# Substitutions in a nanobody designed against a carrier domain-containing protein

The target was a carrier domain-containing protein from Candidatus Ryanbacteria.

Target sequence: MEKTVCGVRRLVVSVVANVLERPEKDIGLSADLVCDLGASELDMAEILTALEYRLGITIPDRDEVRGRIRTIHRLSWRVLAHCRRQHGRFALA

Starting nanobody, numbered sequentially along the chain: QVQLQESGGGLVQAGGSLRLTCALSERNDNLLILGWFRQPPGKEREFVASLMVAIGLTHYTDSVKGRFTISRDNAENTLYLQMNSLKTEDTAVYYCAARVNTGSSVRDQAVYWGQGTQVTVSS

Predicted complex (target, then binder):
């Protein structure tokens, strides 16, 4: 169970590090991506789009994510929830 | 674009085991979800198991939970289905499938299918 969230977390850190052009070690799990790490509106959109692309999911609650779900910890759990909800929609996606 | 080749099917007695193998032509960067489906005689194709490549999340249909295991060998680009404690109800043509990115958008996705391999479980 928790092993899967660790996999999502690693992916989220990788995507965030790439978009913000920061080393992964500099990205704290509790840091606010906007207020603490300086992510722009464009950066947040790119992060969410990259996650959708890498996982093959849709993140339909993008406005809530931009406003409230802005730490690695929270984003990882929200993304995992979307993966679980969309898991098994192989042929009908 | 993505070619899938199943093998490992055959005839087995109830309670036995088989391992299905699916060789894929596409590597990691485009592969999103890998899976196994089956088509029992006279029925529609149904979901068996899936694996999300990027995070290793697996999912199983209820009737195979605890008996079947989906796994992947990254080095060989091969998908497996280990089938234990087989039942006559597991008799079907088994297909592997891959959902892949075909372009730069999440809307540019396609599903490719293998040709199928017959699994027959006798009592």
């Amino acid at each position: 169970m928790e092993k899967t969230v660790c996999g999502v977390r690693r992916l989220v850190v990788s995507v965030v590090a790439n978009v913000l052009e920061r080393p992964e070690k500099d990205i704290g799990l509790s840091a606010d991506l906007v207020c603490d790490l300086g992510a722009s509106e464009l950066d947040m959109a790119e992060i969410l789009t990259a996650l959708e692309y890498r996982l093959g999911i849709t993140i339909p609650d993008r406005d809530e994510v931009r406003g409230r779900i802005r730490t690695i910890h929270r984003l990882s759990w929200r993304v995992l929830a979307h993966c679980r909800r969309q898991h098994g929609r192989f042929a009908l996606a | 674009q993505v070619q899938l080749q199943e093998s490992g099917g055959g005839l087995v007695q109830a309670g036995g085991s088989l391992r299905l193998t699916c060789a894929l032509s596409e590597r990691n960067d485009n592969l999103l979800i890998l899976g196994w489906f089956r088509q029992p005689p006279g029925k529609e194709r149904e979901f068996v198991a899936s694996l999300m490549v990027a995070i290793g999340l697996t999912h199983y249909t209820d009737s195979v939970k605890g008996r079947f295991t989906i796994s992947r060998d990254n080095a060989e680009n091969t998908l497996y289905l280990q089938m234990n404690s087989l039942k006559t109800e597991d008799t079907a043509v088994y297909y592997c499938a891959a959902r892949v990115n075909t372009g730069s958008s999440v809307r540019d996705q396609a599903v490719y299918w293998g040709q199928g391999t017959q699994v027959t479980v006798s009592s």

All structures and outcomes here are predictions from a structural model, plausible but never measured.

## Leu57Ile

In the starting design, the first incumbent, Leu57 of the nanobody's CDR2 rested against the target's helical residues Thr4, Cys83, Arg84 and His87. Changing it to isoleucine was predicted to weaken binding, so leucine stayed. Ile57 kept Thr4 and His87 and reached Leu80, but lost Cys83 and Arg84. Isoleucine branches closer to the backbone than leucine, a shape that probably suited this surface less well.

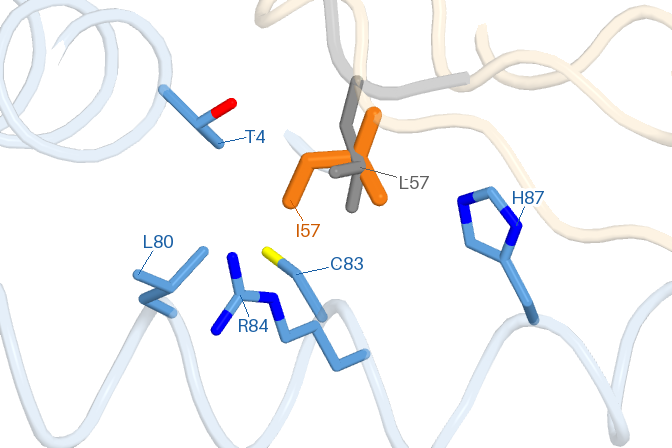
Leu57Ile, with the old side chain in gray, the new one in orange and target residues Thr4, Leu80, Cys83, Arg84 and His87 in blue. Dashes in these pictures mark polar contacts in a single prediction; the description keeps to bonds found in a majority of the models.

## Ile55Phe

Nearby in CDR2, Ile55 lay against a nonpolar patch formed by the target's Gly7, Val8 and Cys83. The model predicted weaker binding with phenylalanine, and the variant was dropped. The ring added target Thr4, Leu11 and Leu55 while giving up Cys83, and new hydrogen bonds appeared elsewhere. These gains do not explain the result, though a rigid ring may have fitted the patch awkwardly.

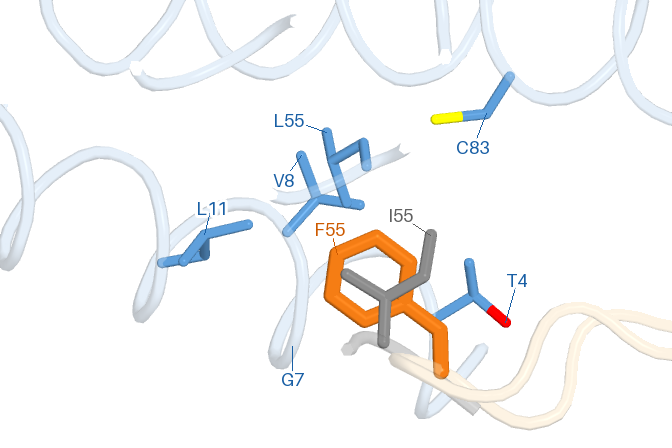
Ile55Phe beside target residues Thr4, Gly7, Val8, Leu11, Leu55 and Cys83.

## Arg99Leu + Asn101Lys

In CDR3, Arg99 leaned on the target's Phe90, while Asn101 touched target Tyr53 and hydrogen-bonded to its backbone. Together the substitutions were predicted to strengthen binding, and this variant became the incumbent.

Leu99 and Lys101 kept the same partners, although the nanobody's hydrogen bonds to Tyr53 from positions 101 and 103 disappeared. Its Ile33 gained target Gln86 and His87, and its Ser50 gained Phe90. Better nonpolar packing around Phe90 was a plausible cause, but this variant alone could not apportion the credit.

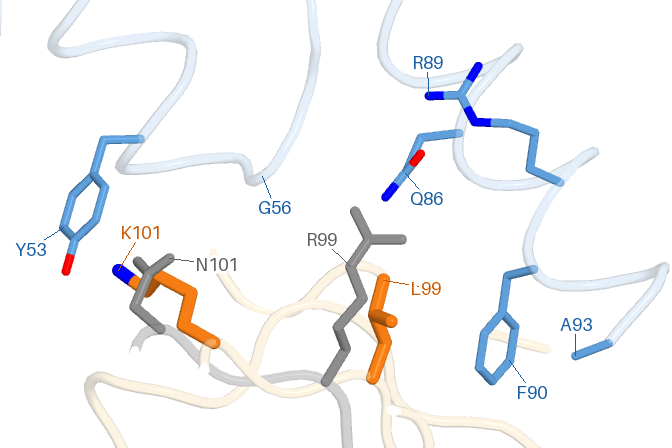
Arg99Leu + Asn101Lys among target residues including Tyr53, Gln86 and Phe90.

## Ile33Glu + Lys101Leu

Ile33 of CDR1 now contacted the target's Gln86, His87 and Phe90, and the nanobody's Lys101 lay along target Tyr53. This pair was predicted to weaken binding greatly and was discarded. Glu33 hydrogen-bonded to target His87 and the Gly88 backbone but lost Gln86, while Leu101 still touched Tyr53. Burying a carboxylate beside Phe90 may have cost more than those bonds repaid, although Leu101 could also have contributed.

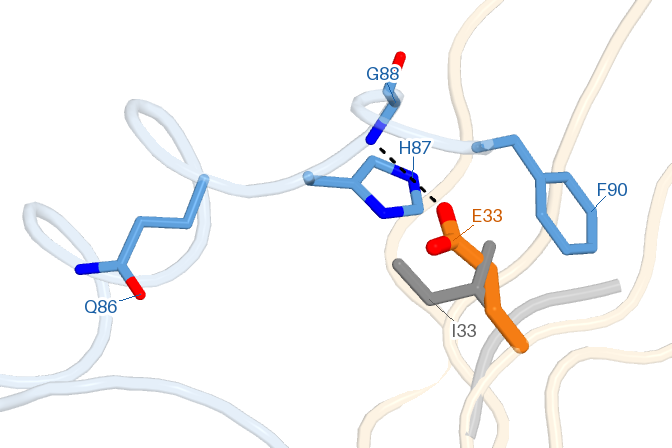
Ile33Glu with target residues Gln86, His87, Gly88 and Phe90.

## Ser50Pro + Ala97Gly

Ser50 in CDR2 hydrogen-bonded to the target's His87 and touched Phe90, which Ala97 in CDR3 only grazed. Predicted binding fell sharply, leaving the incumbent in place. Pro50 still met His87 but lost both the hydrogen bond and Phe90, while Gly97 remained marginal. Proline lacks a hydroxyl and constrains the backbone, whereas glycine loosens it, so either might have disturbed the binding surface.

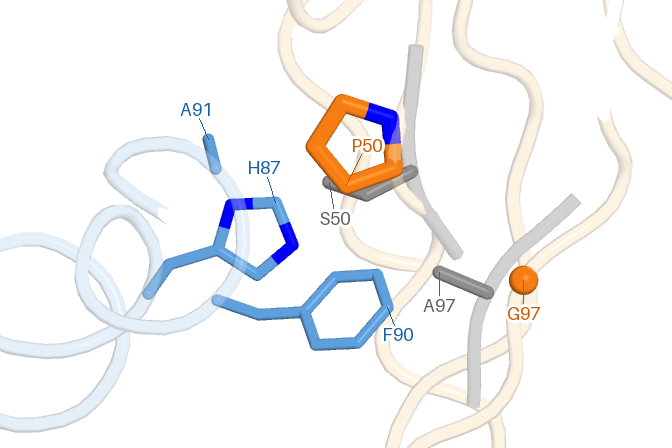
Ser50Pro + Ala97Gly near target residues His87, Phe90 and Ala91.

## Leu32Gly + Gly35Asp

In CDR1, Leu32 touched Gly56 in a target loop, and Gly35 sat just within reach of target Phe90. The variant was predicted to bind far more weakly and was set aside. The model could not place it reliably on the target, so no new contacts could be read. Removing a nonpolar side chain and putting a charge near Phe90 were both plausible liabilities.

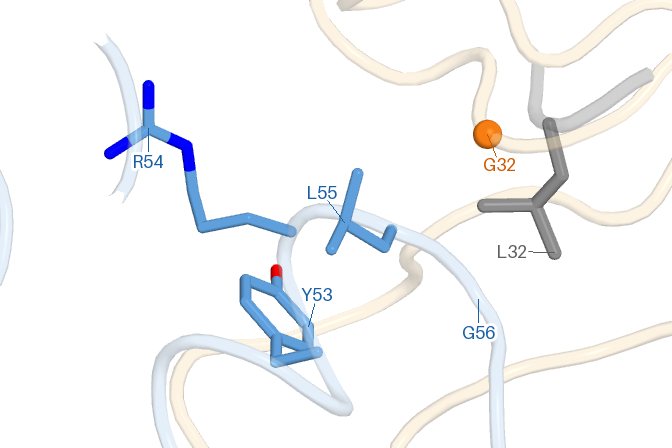
Leu32Gly beside target residues Tyr53, Arg54, Leu55 and Gly56.

## Ser104Ala

Ser104 of CDR3 made only glancing contact with the target's Tyr53. Alanine left predicted binding essentially unchanged, and serine was retained. Ala104 had no consistent partner on the target, suggesting that the hydroxyl had contributed little.

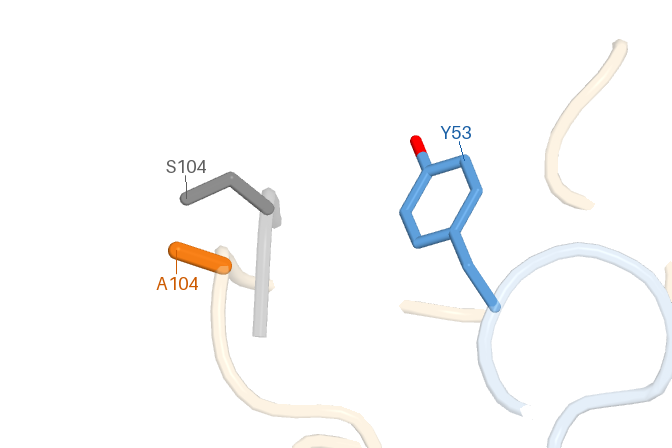
Ser104Ala near target Tyr53.

## Lys101Arg

The incumbent's Lys101 lay against target Tyr53 without hydrogen-bonding to it. Arginine was predicted to strengthen binding and joined Leu99 in a new incumbent. Arg101 preserved the packing and added hydrogen bonds to both the side chain and the backbone of Tyr53. Since the charge was unchanged, the gain probably came from the broad guanidinium group, which can donate hydrogen bonds in several directions.

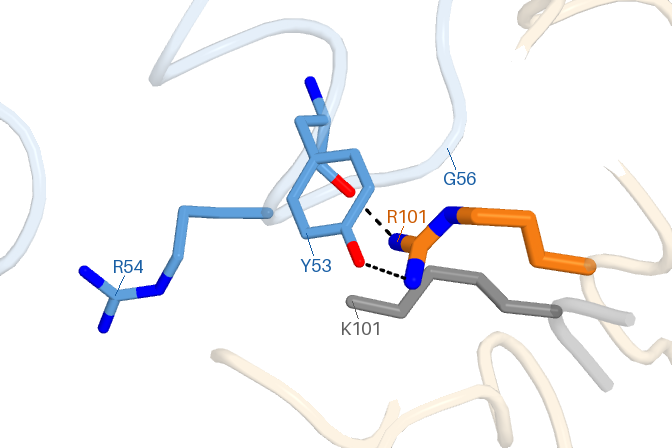
Lys101Arg with target residues Tyr53, Arg54 and Gly56.

## Leu99Arg

This substitution restored the starting residue at CDR3 position 99, where leucine sat against the target's Phe90. The reversal was predicted to weaken binding, so Leu99 stayed. Arg99 still touched Phe90, but the nanobody's Ile33 lost target His87. Made alone, this change showed that leucine was favored in its own right, probably because a compact, uncharged side chain suited the aromatic ring and its neighbors.

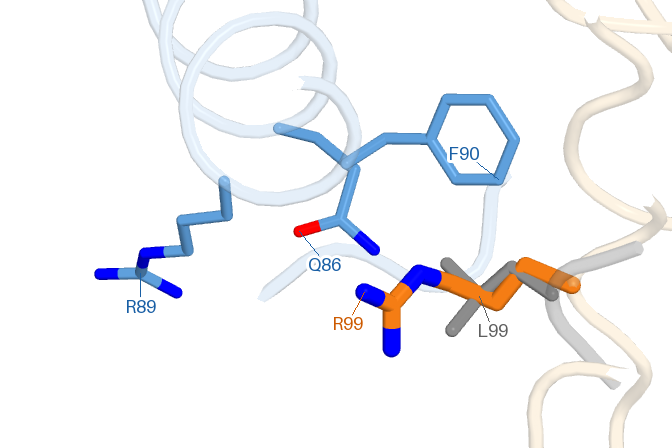
Leu99Arg beside target residues Gln86, Arg89 and Phe90.

## Thr58Leu

The nanobody's Thr58, in CDR2, brushed the target's Glu2 and His87. With leucine, predicted binding was about the same, and the incumbent stood. Leu58 only skimmed His87, so its extra nonpolar surface apparently found little to cover.

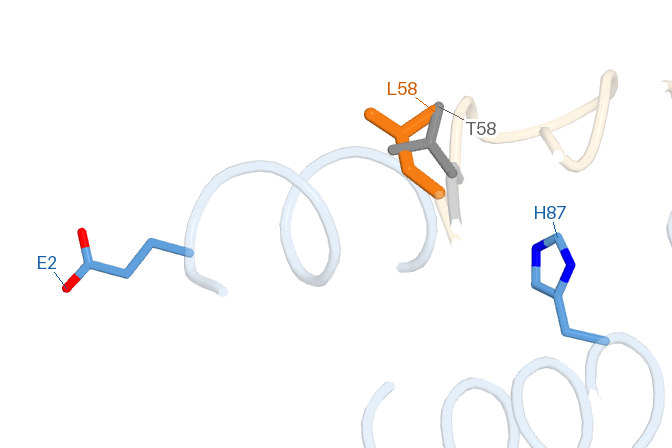
Thr58Leu near target residues Glu2 and His87.

## Ile55Tyr

In the incumbent, the nanobody's Ile55 contacted target Gly7, Val8, Leu11, Leu55 and Cys83. Tyrosine was predicted to weaken binding and was not kept. Tyr55 lost Leu11, the nanobody's Leu57 lost target Leu80 and Cys83, and its Met52 lost Gln86. Together with the phenylalanine result, this suggested that an aromatic ring fitted the patch less well than isoleucine, here apparently unsettling nearby CDR2 residues.

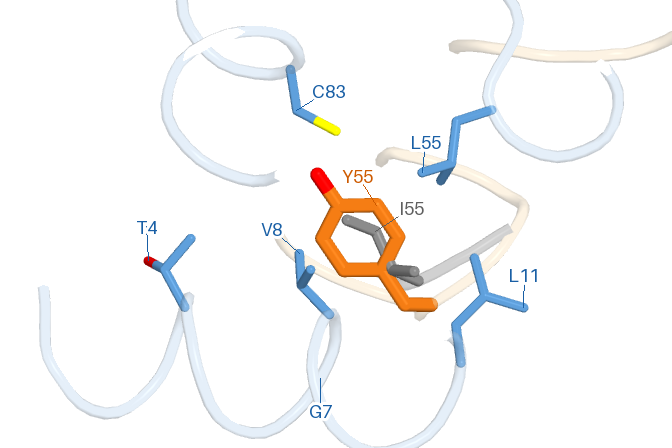
Ile55Tyr with target residues including Gly7, Val8, Leu11, Leu55 and Cys83.

## Gly35Ala

Gly35 of CDR1, having no side chain, scarcely reached the target's Phe90. Adding a methyl group weakened predicted binding, and glycine remained. Ala35 made firmer contact with Phe90, but the nanobody's Ser50 lost that ring, Ile33 lost target Gln86 and Phe37 lost target Ala91. Despite gains elsewhere in CDR2, the methyl seemed to occupy room that Phe90 needed.

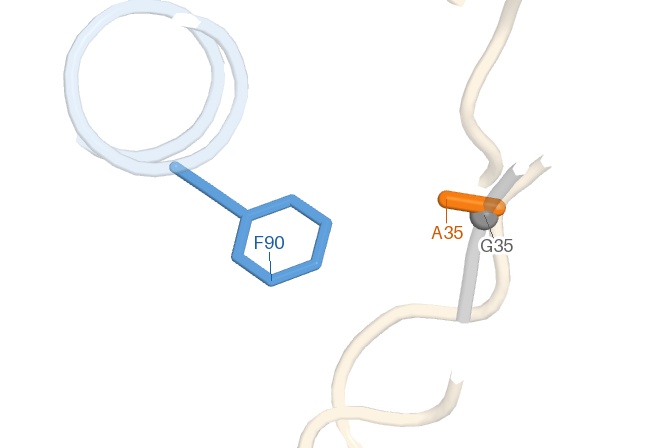
Gly35Ala next to target Phe90.

## Val106Leu

Val106 in CDR3 lay at the fringe of the target's Glu52, Ile57 and Thr58. Leucine made no appreciable difference to predicted binding and was not adopted. It did settle against Glu52, but a nonpolar contact with a charged residue at the rim was probably worth little.

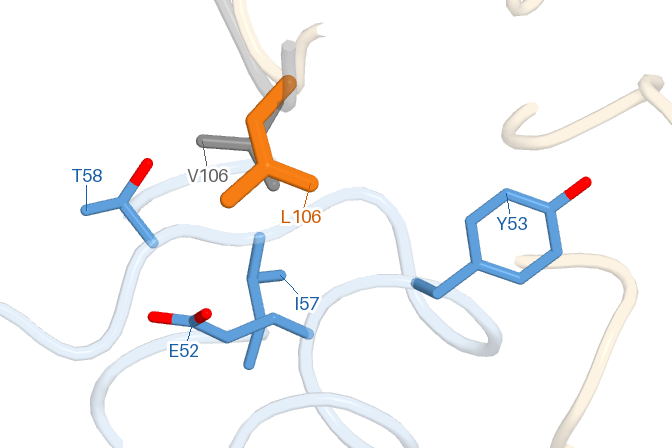
Val106Leu among target residues Glu52, Tyr53, Ile57 and Thr58.

## Ser50Thr

The nanobody's Ser50 hydrogen-bonded to target His87 and lay against Phe90. Threonine was predicted to weaken binding, so serine was kept. Thr50 preserved both interactions and added packing with His87, while the nanobody's Ile33 lost that histidine. A hydroxyl alone was therefore not enough, and the extra methyl may have crowded a closely fitted spot.

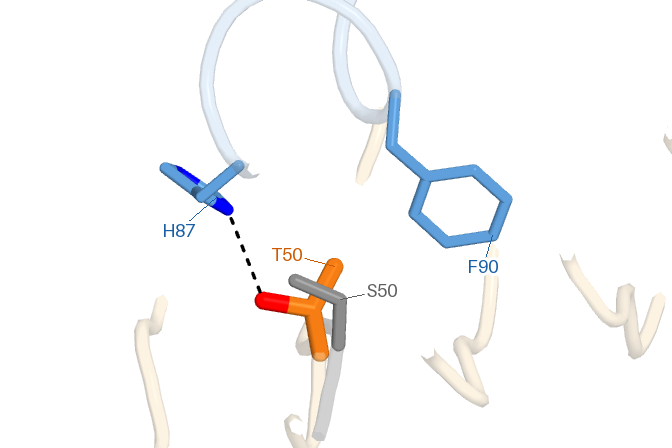
Ser50Thr beside target residues His87 and Phe90.

## Ile33Val + Arg101Lys

The nanobody's Ile33 touched target Gln86, His87 and Phe90, while its Arg101 lay against Tyr53 and hydrogen-bonded to that residue's side chain and backbone. Weaker binding was predicted for the pair, and neither substitution was carried forward. Val33 no longer reached His87, Lys101 lost the bond to the tyrosine side chain, and the nanobody's Gln109 lost its bond to target Gln86. Lysine had already fared worse than arginine, so valine's share was uncertain.

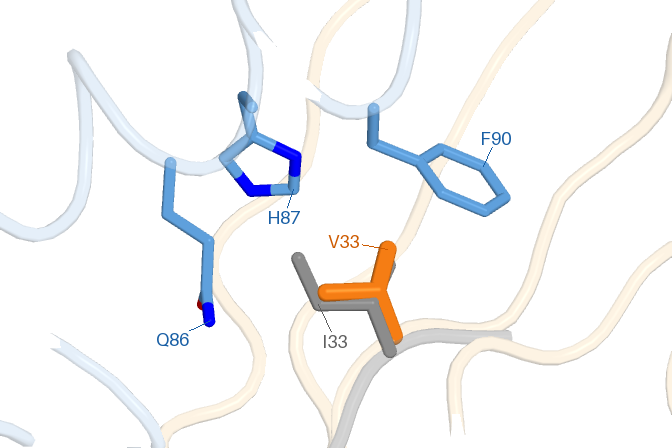
Ile33Val with target residues Gln86, His87 and Phe90.

## Ile55Val + Gln109Glu

The nanobody's Ile55 covered the nonpolar patch around target Val8 and Cys83, and Gln109 in CDR3 hydrogen-bonded to target Gln86 and the Gly56 backbone. This combination was predicted to weaken binding and was dropped. The shorter Val55 lost Cys83, while Glu109 traded the hydrogen bonds for a salt bridge with target Arg89. The bridge apparently did not offset the losses, but the two effects could not be separated.

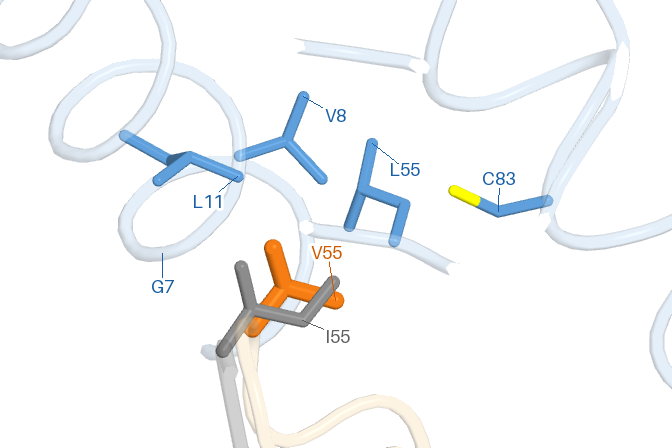
Ile55Val among target residues Gly7, Val8, Leu11, Leu55 and Cys83.

## Ile55Lys + Leu99Ile

Both original residues made nonpolar contacts, the nanobody's Ile55 with the patch around target Val8 and its Leu99 with target Phe90. The model predicted much weaker binding, and the incumbent held. The nanobody adopted a different pose, with Lys55 forming salt bridges to target Glu21 and Asp43 and a hydrogen bond to the Val19 backbone. Ile99 still touched Phe90. The original patch was probably a poor home for a charge, although lysine was not tested alone.

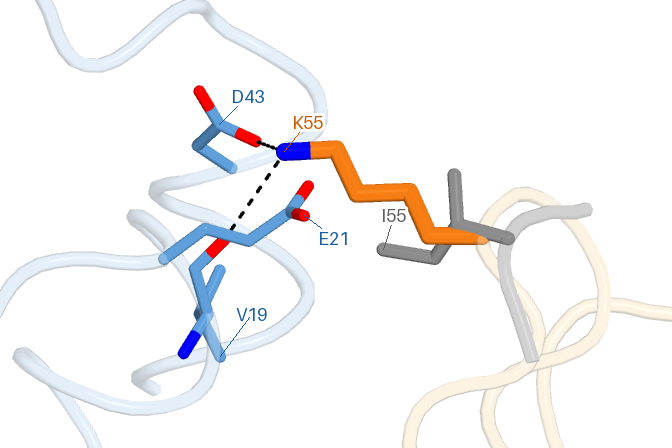
Ile55Lys with target residues Val19, Glu21 and Asp43, the old binder laid onto the new pose.

## Leu34Val

Leu34 in CDR1 had only a faint contact with the target's Phe90. Predicted binding stayed about level with valine, and leucine was retained. Val34 was just as marginal, suggesting that this side chain contributed little directly to the interface.

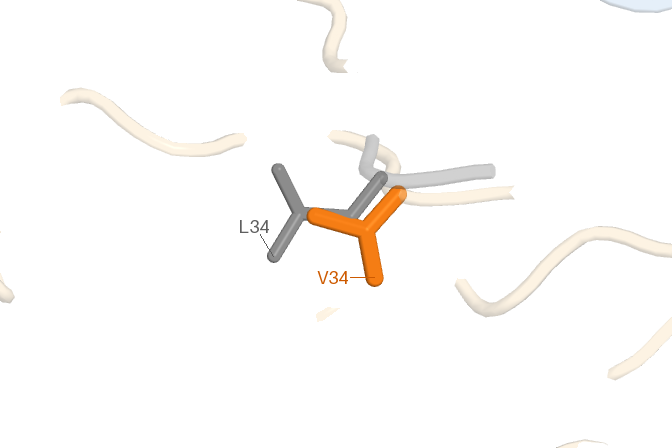
Leu34Val, with no target residue close enough to be drawn.

## The final design

The best design carried Arg99Leu + Asn101Arg relative to the start, with position 101 having passed through lysine. It was predicted to bind more strongly than the starting nanobody, and the model was confident in its interface.

Final sequence: QVQLQESGGGLVQAGGSLRLTCALSERNDNLLILGWFRQPPGKEREFVASLMVAIGLTHYTDSVKGRFTISRDNAENTLYLQMNSLKTEDTAVYYCAALVRTGSSVRDQAVYWGQGTQVTVSS

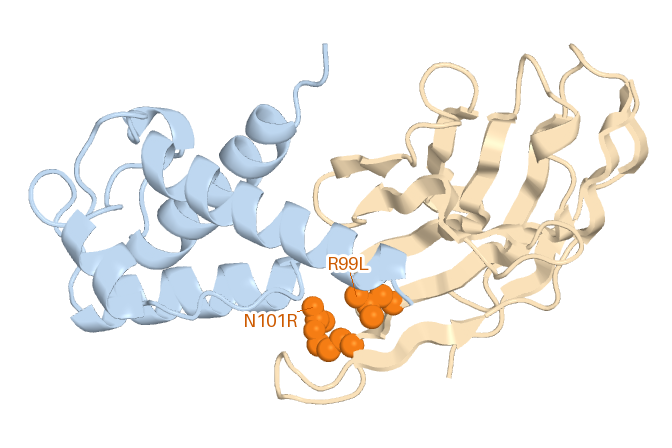
The whole final complex, with the target in pale blue, the nanobody in pale orange and the side chains that differ from the start as orange spheres.

## What the predictions favored against this target

Much of the modelled interface centered on the target's Phe90 and His87. Around Phe90, the predictions favored leucine over arginine at nanobody position 99 and glycine over alanine at 35, with Ile33 and framework Phe37 also meeting the ring. At position 50 they favored serine, which hydrogen-bonded to His87 without threonine's bulk.

The target's Gly7, Val8, Leu11, Leu55 and Cys83 were best served by a medium-sized aliphatic side chain, isoleucine, at nanobody position 55. Beside it, leucine at 57 bridged target Thr4, Leu80, Cys83 and His87. Target Tyr53 favored arginine at nanobody position 101, able both to lie against it and to hydrogen-bond. The nanobody's Leu32 and Gln109 also contacted the target, but were changed only in pairs.

The predictions argued against aromatic rings at nanobody position 55 and extra bulk at 35 or 50. Variants that put a charge at 33, 35 or 55, or proline at 50, fared especially badly, though each carried another substitution. The changes tried at peripheral positions 34, 58, 104 and 106 made little difference. Overall, the model favored well-fitted side chains on the nonpolar surfaces, and added contacts often failed to improve predicted binding.